Single and combined replacements in a 65-residue minibinder against a DUF479 domain-containing protein

The target is a DUF479 domain-containing protein from Flavobacteriales; the sequence shown may be one domain of it.
Target sequence: MNFLGHLYFSKNDHDLMIANLFGDSVKGKKYLQYSKKIQEGVLLHRKIDYYIDNHPSVKSLRLKLYNELPKVAGIAIDLYFDHLLAIYWNRYHDKPFELFLEDFYNFRSHFEQELGHDFSIFLNRLRTKQWINHYPTFYGLEKLSWGVSNRISFENNLHLAPKVFKKNNHEIEAVFFDFMQDAKEDLA
Starting binder sequence: MSERIRRHLDELLAWARAEGYRNIGDLSAPLIEFAIMDFPSEEGADFAEARAFYQAIVRYAEENR

A model of the two together, with the target as the first chain:
């Protein structure tokens, strides 16, 4: 999943949300050098990514989308699931979507300075630009697909992911609902 | 390079300098992603133009290493 999915599965713990997002940049056993909360967030980040990658319905969807999105079907599904989580947010969380994000953007962790200058700049940019607020819109799915497509090091067609989403909308939604039903229990 | 691309590149450079980056090639992958997401579609930009903007960032970073 992308940023929103990682925030959602961080147990309503704002410190864990920050540590989870940081976990994307932490490789191997390097997490052991950090405090307990940060280690917890890094491990949660990896657990979420492992869970979605190995979910039976997600694996089947990835194979089905491979012909249209070669090499990037898994990345596209990550974007689709954040998009759908934002659209169907009120099924999964009691706090309204915009208020959940506002509370996240305004929160400041005491350990943020330990996470390095580059992460602090990333986090500040995320807080000021508020791109996650666009995730429930088709515009947001397009912009995210363009951004990710260009930063991937190999030639890819991820910028077509929004068209593939429209074509396969009902099946992608069905897999999303099935995944979330399981993930709510297993990642709780 | 189109005027839209030049304008957005200049804005990115000014922001990166204000944040203490000496070269935009030092921006993390998520920050480059955000720059591409900020590239306007409401002004009629398509993916080919967004790709050209990314290529302009890479070229500038290489030329100013």
């Amino acid at each position: 999943m992308n940023f929103l999915g990682h925030l959602y599965f961080s147990k309503n713990d704002h410190d864990l949300m920050i540590a989870n997002l940081f976990g994307d940049s932490v490789k191997g056993k390097k997490y052991l050098q950090y405090s307990k909360k940060i280690q917890e967030g890094v491990l949660l980040h990896r657990k979420i990514d492992y869970y979605i990658d190995n979910h039976p319905s997600v694996k089947s969807l990835r194979l089905k989308l491979y012909n249209e999105l070669p090499k990037v079907a898994g990345i596209a599904i990550d974007l689709y699931f954040d998009h759908l989580l934002a659209i169907y947010w009120n099924r999964y969380h009691d706090k309204p979507f915009e208020l959940f994000l506002e509370d996240f953007y305004n929160f400041r962790s005491h350990f943020e300075q330990e996470l390095g200058h580059d992460f602090s700049i990333f986090l500040n940019r995320l807080r000021t630009k508020q791109w996650i607020n666009h995730y429930p819109t088709f515009y947001g799915l397009e912009k995210l697909s363009w951004g990710v497509s260009n930063r991937i090091s190999f030639e890819n067609n991820l910028h077509l992911a929004p068209k593939v989403f429209k074509k396969n909308n009902h099946e992608i939604e069905a897999v999303f609902f099935d995944f979330m039903q399981d993930a709510k229990e297993d990642l709780a | 390079m189109s005027e839209r691309i030049r304008r957005h590149l200049d804005e990115l450079l000014a922001w990166a300098r204000a944040e203490g980056y000496r070269n935009i090639g030092d921006l993390s992958a998520p920050l480059i992603e955000f720059a591409i997401m900020d590239f306007p579609s409401e002004e009629g930009a398509d993916f080919a133009e967004a790709r050209a903007f990314y290529q302009a960032i890479v070229r500038y970073a290489e030329e100013n290493r």
Every structure and every binding effect described here is computed, not measured.

Trial 1. Two binder replacements are made in the starting design: Asp38 to Asn in helix 2 and Ala50 to Phe in helix 3. Together they are expected to reduce affinity by a wide margin, and the starting design stays the best so far. Before the change, Asp38 forms salt bridges with target Arg125 and Lys129 and a hydrogen bond to target Trp131, while Ala50 lies against target Trp146. The pair gives no dependable modelled placement, so its new contacts cannot be read. Asn carries no charge to offer the two basic residues, which may contribute, but the larger Phe50 is not tested separately.

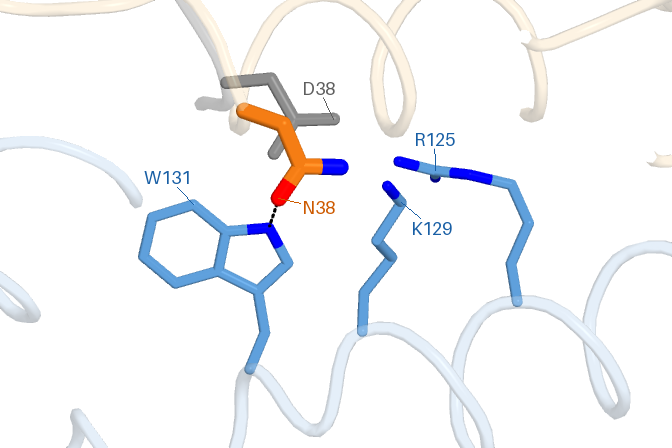
Close-up of Asp38 to Asn, with the old side chain in gray, the new one in orange, and target residues Arg125, Lys129 and Trp131 in blue. These views use one predicted model apiece and draw its polar contacts as dashes; the text follows the consensus of the predictions, so the two can differ.

Trial 2. Glu19 to Leu, near the end of helix 1, is combined with Phe34 to Ile in helix 2. The result is a much poorer predicted binder than the starting design, which is kept. Phe34 sits among target Phe3, Phe122, Arg125, Leu126 and Trp131; Glu19 makes only slight contact near target His117, Ile121 and Asn124. Again the model finds no reliable pose for the variant. A plausible reason is that Ile lacks the aromatic ring that Phe34 places in this largely hydrophobic pocket, though the two effects cannot be separated.

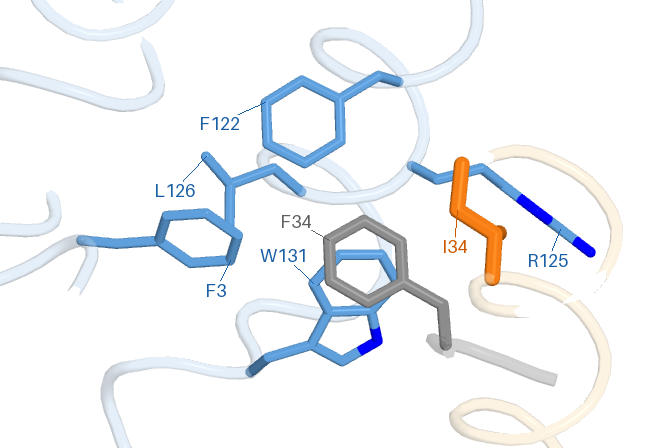
Close-up of Phe34 to Ile, with target residues Phe3, Phe122, Arg125, Leu126 and Trp131.

Trial 3. Ser28 to Pro, in the loop before helix 2, is paired with Phe47 to Tyr at the start of helix 3. This pair is a better predicted binder, and both replacements are carried forward. Ser28 has no steady contact with the target, whereas Pro28 rests against target Asp118. Phe47 touches target Trp146, Ser149, Asn150 and His159; Tyr47 keeps Trp146 and His159 and adds a hydrogen bond to Ser149. The polar hydroxyl of Tyr probably suits this mixed aromatic and polar patch. Elsewhere, the backbone of Glu19 gains a hydrogen bond to target His117. The shares of the two replacements remain unknown.

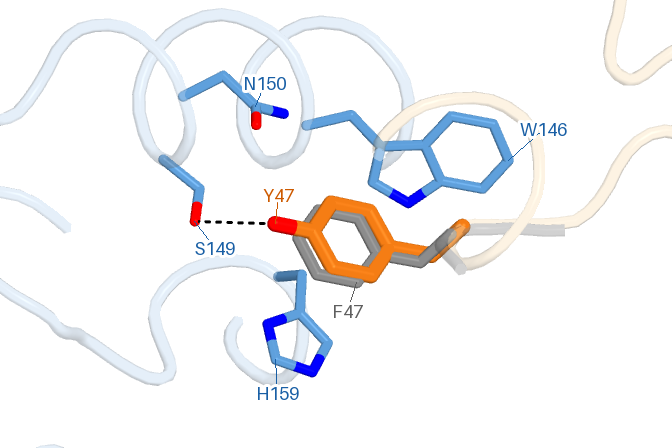
Close-up of Phe47 to Tyr, with target residues Trp146, Ser149, Asn150 and His159.

Trial 4. Asp38 to Tyr and Tyr47 to Glu are now introduced together. They are expected to reduce affinity greatly, so the best design so far is unchanged. Asp38 is the acidic partner of target Arg125 and Lys129, and Tyr47 is the aromatic residue beside target Trp146 and His159. No trustworthy pose emerges, leaving the new contacts unknown. Losing the negative charge at position 38 is a likely handicap next to two basic residues, but position 47 changes as well.

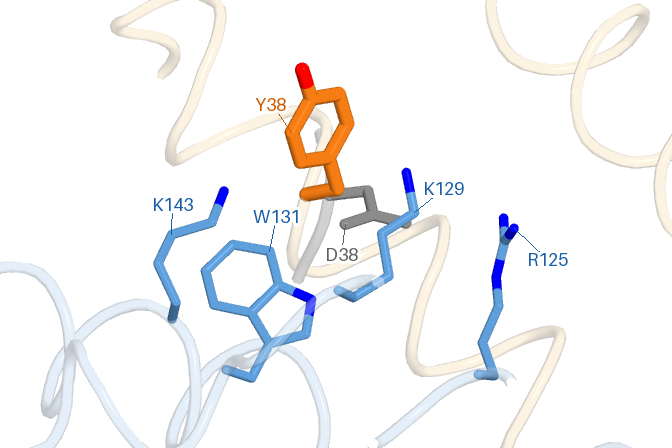
Close-up of Asp38 to Tyr, with the variant laid onto the earlier design's pose and target residues Arg125, Lys129, Trp131 and Lys143 drawn.

Trial 5. Glu33 to Gln, in helix 2, is combined with Tyr47 to Glu. The variant is a far poorer predicted binder than the best design so far, and neither replacement is kept. Gln33 exchanges a salt bridge with target Arg151 for a hydrogen bond and loses contact with target Val148. Glu47 still touches target Trp146 and His159 and gains a salt bridge with target Lys163, but the hydrogen bond to Ser149 goes. Asp38 also loses its salt bridge with Lys129, and Arg51 its hydrogen bond to Asn150. The new charge pair at position 47 apparently does not make up for the missing aromatic ring, although this trial alone cannot assign the loss.

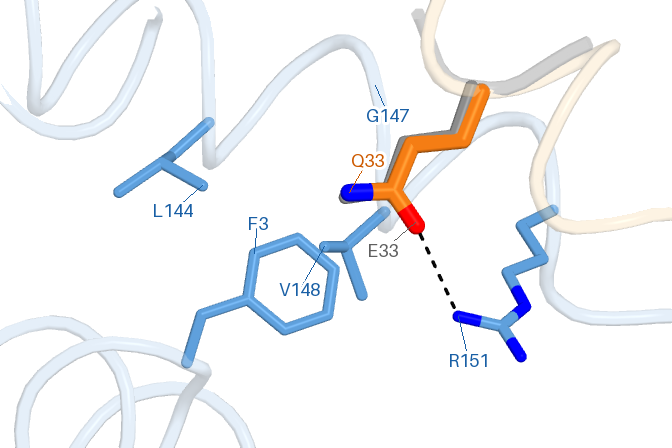
Close-up of Glu33 to Gln, with target residues Phe3, Leu144, Gly147, Val148 and Arg151.

Trial 6. Pro30 to Val, early in helix 2, accompanies Glu33 to Gln. This is a better predicted binder, and both replacements enter the best design so far. Pro30 touches only target Phe122, while Val30 reaches Arg151 too. Gln33 retains target Gly147, Val148 and Arg151, with a hydrogen bond to Arg151 in place of the salt bridge. The wider hydrophobic contact of Val30 may help; the contacts do not show why giving up a charge pair at position 33 should be tolerated. Because Gln33 is part of a gain here, Glu47 becomes the likelier source of the loss in Trial 5.

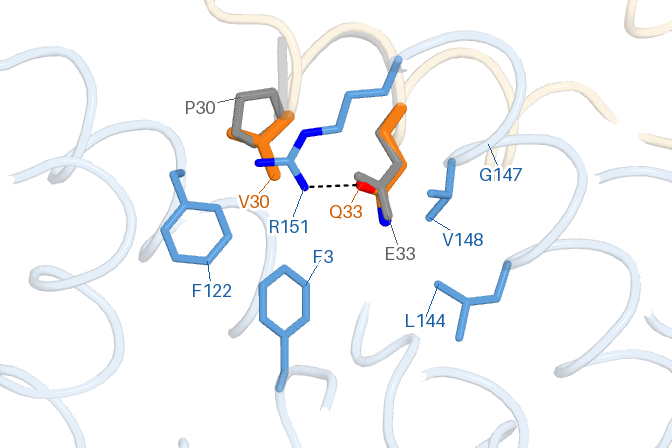
Close-up of Glu33 to Gln and Pro30 to Val, with target residues Phe3, Phe122, Leu144, Gly147, Val148 and Arg151.

Trial 7. Three replacements are made: Leu31 to Ala and Ser41 to Met in helix 2, and Arg51 to Gln in helix 3. The set is expected to lower affinity sharply, and the best design so far stands. Leu31 lies against target Ile121 and Phe122, but Ala31 has no steady contact. Met41 gives up a hydrogen bond to target Lys143 and instead touches Tyr139, Glu142, Lys143 and Trp146. Position 51 has only slight contact before and after. The small Ala side chain probably leaves the hydrophobic site at position 31 underfilled, a cost that the extra contacts of Met41 do not visibly offset.

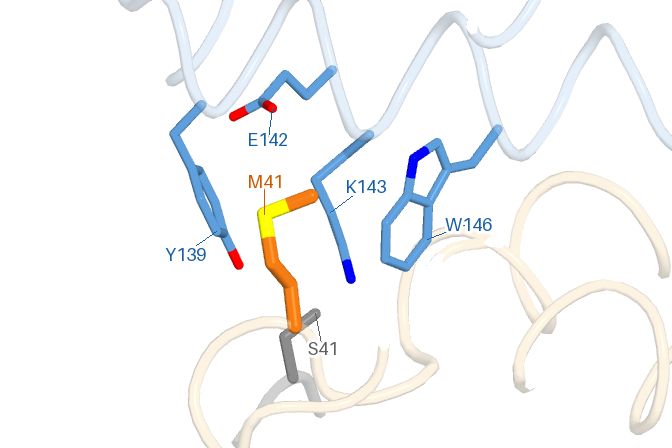
Close-up of Ser41 to Met, with target residues Tyr139, Glu142, Lys143 and Trp146.

Trial 8. Glu19 to Ser and Ile36 to Asp are tried together. The outcome is a much poorer predicted binder, and neither is retained. The backbone of Glu19 hydrogen-bonds to target His117 and its side chain lies near Ile121, while Ile36, in helix 2, sits against target Trp146 and Gly147. The variant's placement is too uncertain to interpret. A charged Asp is probably a poor match for the aromatic face of Trp146, but the part played by Ser19 is unresolved.

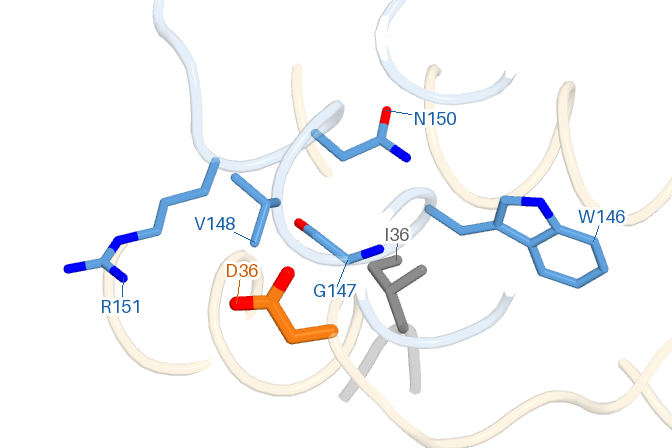
Close-up of Ile36 to Asp, with the variant laid onto the earlier design's pose and target residues Trp146, Gly147, Val148, Asn150 and Arg151 drawn.

Trial 9. Val30 to Ala, Gln33 to Lys and Arg51 to Asn are combined. Affinity is expected to fall by a large amount, and the best design so far is kept. Ala30 holds on to target Phe122 but loses Arg151. Lys33 still meets target Gly147 and Val148, yet both its contact and its hydrogen bond with Arg151 are gone. Position 51 remains at the edge of the interface. Placing a positive Lys near the positive Arg151 is likely unfavorable, though three changes share the result.

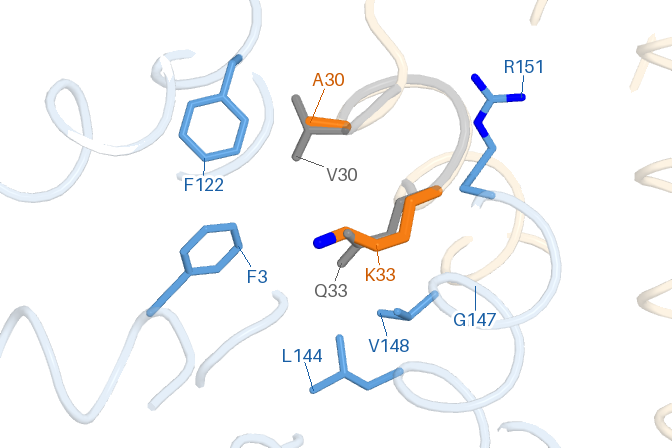
Close-up of Gln33 to Lys and Val30 to Ala, with target residues Phe3, Phe122, Leu144, Gly147, Val148 and Arg151.

Trial 10. Ile36 to Val, Pro40 to Ala and Ser41 to Ala are made together along helix 2. The trio is a better predicted binder, and all three replacements are carried forward. Val36 trades contact with target Trp146 and Gly147 for a slight touch on Asn150. Ala40 gains target Lys143 and Trp146, and Ala41 meets Trp131 after Ser41's hydrogen bond to Lys143 is lost. Backbone hydrogen bonds from Met37 and Phe39 to Lys143 also disappear. With contacts both gained and lost, the interface does not clearly explain the improvement.

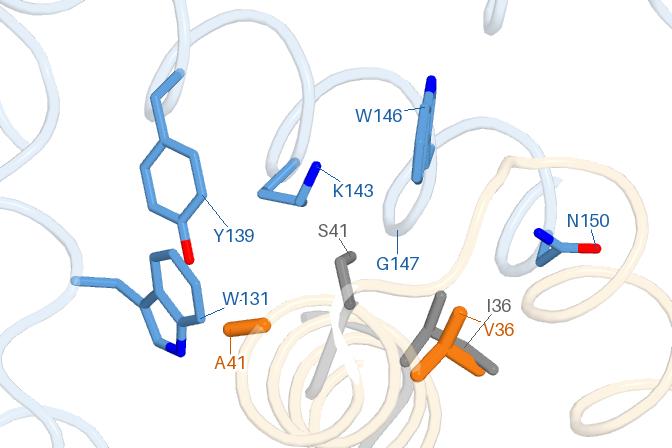
Close-up of Ile36 to Val and Ser41 to Ala, with target residues Trp131, Tyr139, Lys143, Trp146, Gly147 and Asn150.

Trial 11. Gln33 to Leu is joined by Asp46 to Ser in the loop before helix 3. The variant is a poorer predicted binder, and the best design so far does not change. Leu33 keeps target Gly147 and Val148 but loses Arg151 altogether, including the hydrogen bond. Position 46 only grazes target Trp146 in either form. The nonpolar Leu cannot replace Gln's polar interaction with Arg151, which plausibly accounts for part of the loss.

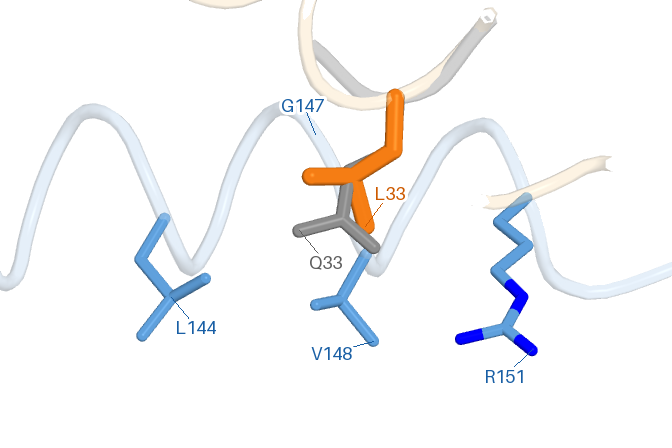
Close-up of Gln33 to Leu, with target residues Leu144, Gly147, Val148 and Arg151.

Trial 12. Leu31 to Phe and Met37 to Leu, both in helix 2, are introduced. They are expected to reduce affinity strongly, and neither is kept. Phe31 retains target Ile121 and Phe122, gains Asp118 and loses Arg125. Leu37 keeps target Trp131, Lys143 and Gly147 but no longer meets Leu144. Nearby, Phe34 loses target Phe3 and gains Trp131. Perhaps the bulkier Phe31 disturbs its surroundings, but the two replacements are not separated, and the modest contact changes leave the size of the loss unexplained.

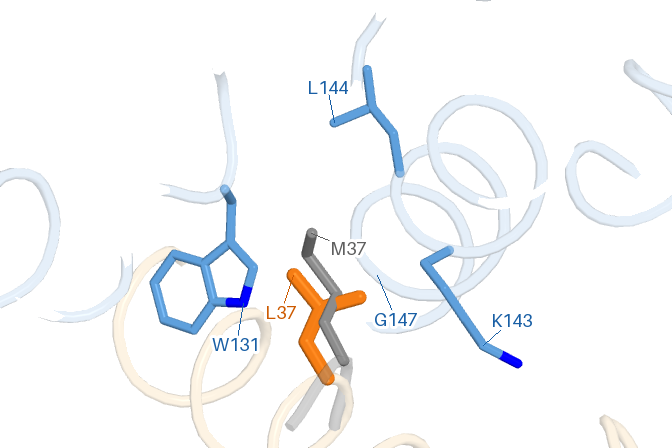
Close-up of Met37 to Leu, with target residues Trp131, Lys143, Leu144 and Gly147.

Trial 13. Gln33 to Trp, Ala45 to Val in the loop before helix 3, and Arg51 to His form the next set. This is a far poorer predicted binder than the best design so far, which remains in place. Trp33 still meets target Gly147, Val148 and Arg151 and adds Phe3, but loses the hydrogen bond to Arg151. His51 keeps its hydrogen bond to target Asn150, and Val45 changes little. More contact at position 33 evidently does not ensure a better prediction; the loss of Gln's polar link is one possible reason.

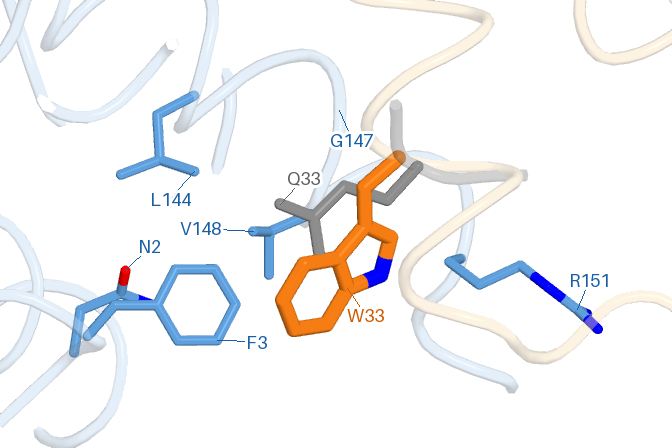
Close-up of Gln33 to Trp, with target residues Asn2, Phe3, Leu144, Gly147, Val148 and Arg151.

Trial 14. Glu19 to His and Leu31 to Arg are paired. Predicted affinity drops markedly, so both are set aside. Leu31 touches target Ile121, Phe122 and Arg125, and the backbone of Glu19 bonds to target His117. The model offers no firm pose for the pair. A positive Arg at position 31 would face hydrophobic residues and the like-charged Arg125, a probable disadvantage, while the effect of His19 stays open.

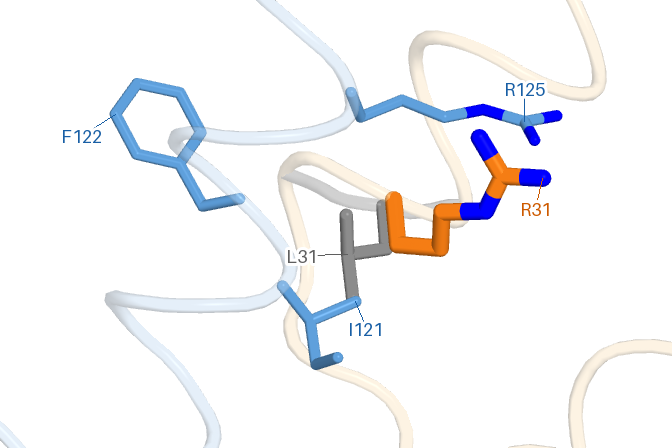
Close-up of Leu31 to Arg, with the variant laid onto the earlier design's pose and target residues Ile121, Phe122 and Arg125 drawn.

Trial 15. Glu19 to Leu is combined with Leu31 to Ala. The pair is a much poorer predicted binder, leaving the best design so far as it was. Leu19 preserves the backbone hydrogen bond to target His117 and the contact with Ile121. Ala31, by contrast, keeps only a slight touch on Ile121 and loses Phe122 and Arg125. The shortened hydrophobic side chain at position 31 is therefore the more visible weakness, though not an isolated cause.

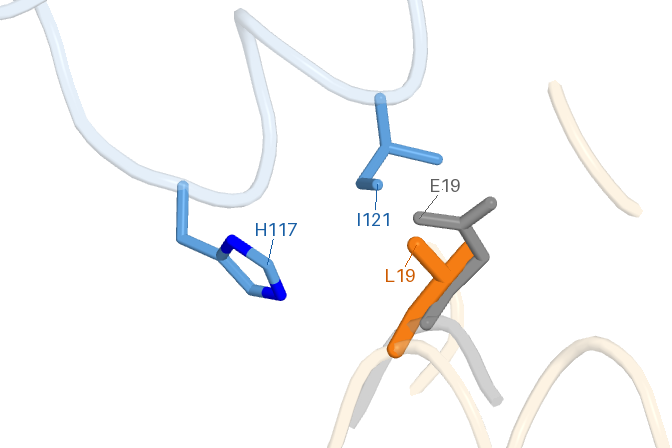
Close-up of Glu19 to Leu, with target residues His117 and Ile121.

Trial 16. Phe34 to Leu, Asp38 to Asn and Asp46 to Arg are made together. They are expected to weaken binding greatly, and none is adopted. Leu34 keeps target Phe122 and Arg125 but loses Phe3 and Leu126. Asn38 retains a hydrogen bond to Lys129, while the salt bridges with Arg125 and Lys129 and the hydrogen bond to Trp131 are lost. Position 46 still only skims Trp146. Loss of the negative charge at position 38 is a likely contributor, alongside the reduced contact at position 34.

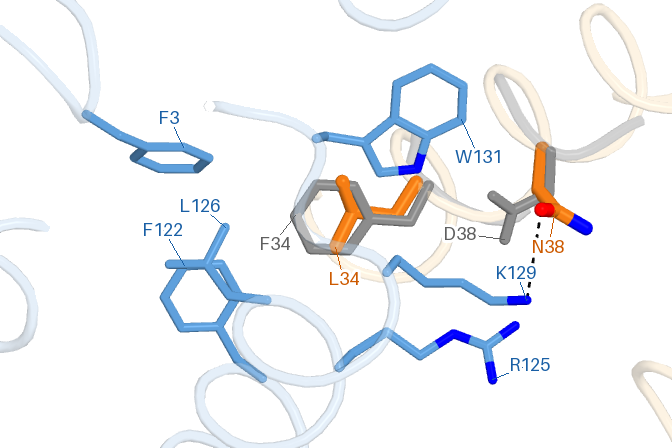
Close-up of Phe34 to Leu and Asp38 to Asn, with target residues Phe3, Phe122, Arg125, Leu126, Lys129 and Trp131.

The overall best is the design reached in Trial 10, a far better predicted binder than the starting design. It carries Pro28, Val30, Gln33, Val36, Ala40, Ala41 and Tyr47.
Final binder sequence: MSERIRRHLDELLAWARAEGYRNIGDLPAVLIQFAVMDFAAEEGADYAEARAFYQAIVRYAEENR

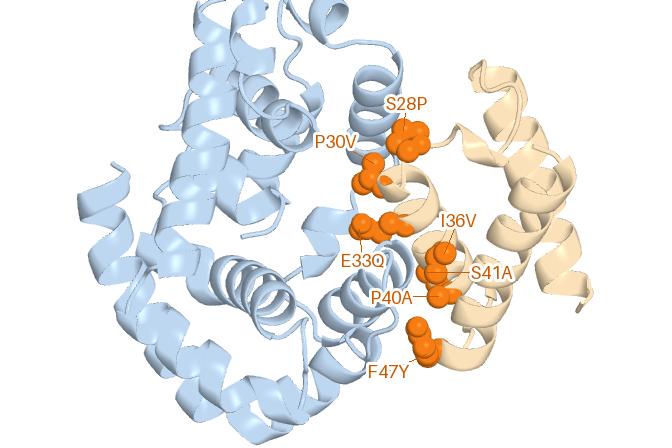
The whole final complex, with the target in pale blue, the binder in pale orange, and the side chains that differ from the start as orange spheres.

What the predictions favor for this target is a binder whose second helix carries most of the interface. Position 31 favors Leu against target Ile121, Phe122 and Arg125; Ala, Phe and Arg all appear in poorer variants. Position 34 favors Phe among Phe3, Phe122, Arg125 and Leu126, with Ile and Leu faring worse. Position 38 favors a negatively charged Asp facing Arg125 and Lys129, and its uncharged replacements Asn and Tyr are best avoided. Position 33 favors Gln, which is polar, uncharged and hydrogen-bonded to Arg151; Lys, Leu and Trp each lose that bond. Val at position 30 and an aromatic Tyr at position 47, near Trp146 and His159, both belong to improved combinations, whereas Ala30 and Glu47 belong to poorer ones. Small residues at positions 40 and 41 are compatible with the best prediction, as is Val36, while Asp36 looks unwise beside Trp146. At position 19 the useful contact comes largely from the backbone, so the side chain's own role is unsettled. All these preferences rest on replacements made in combination, and so remain tentative at any single position.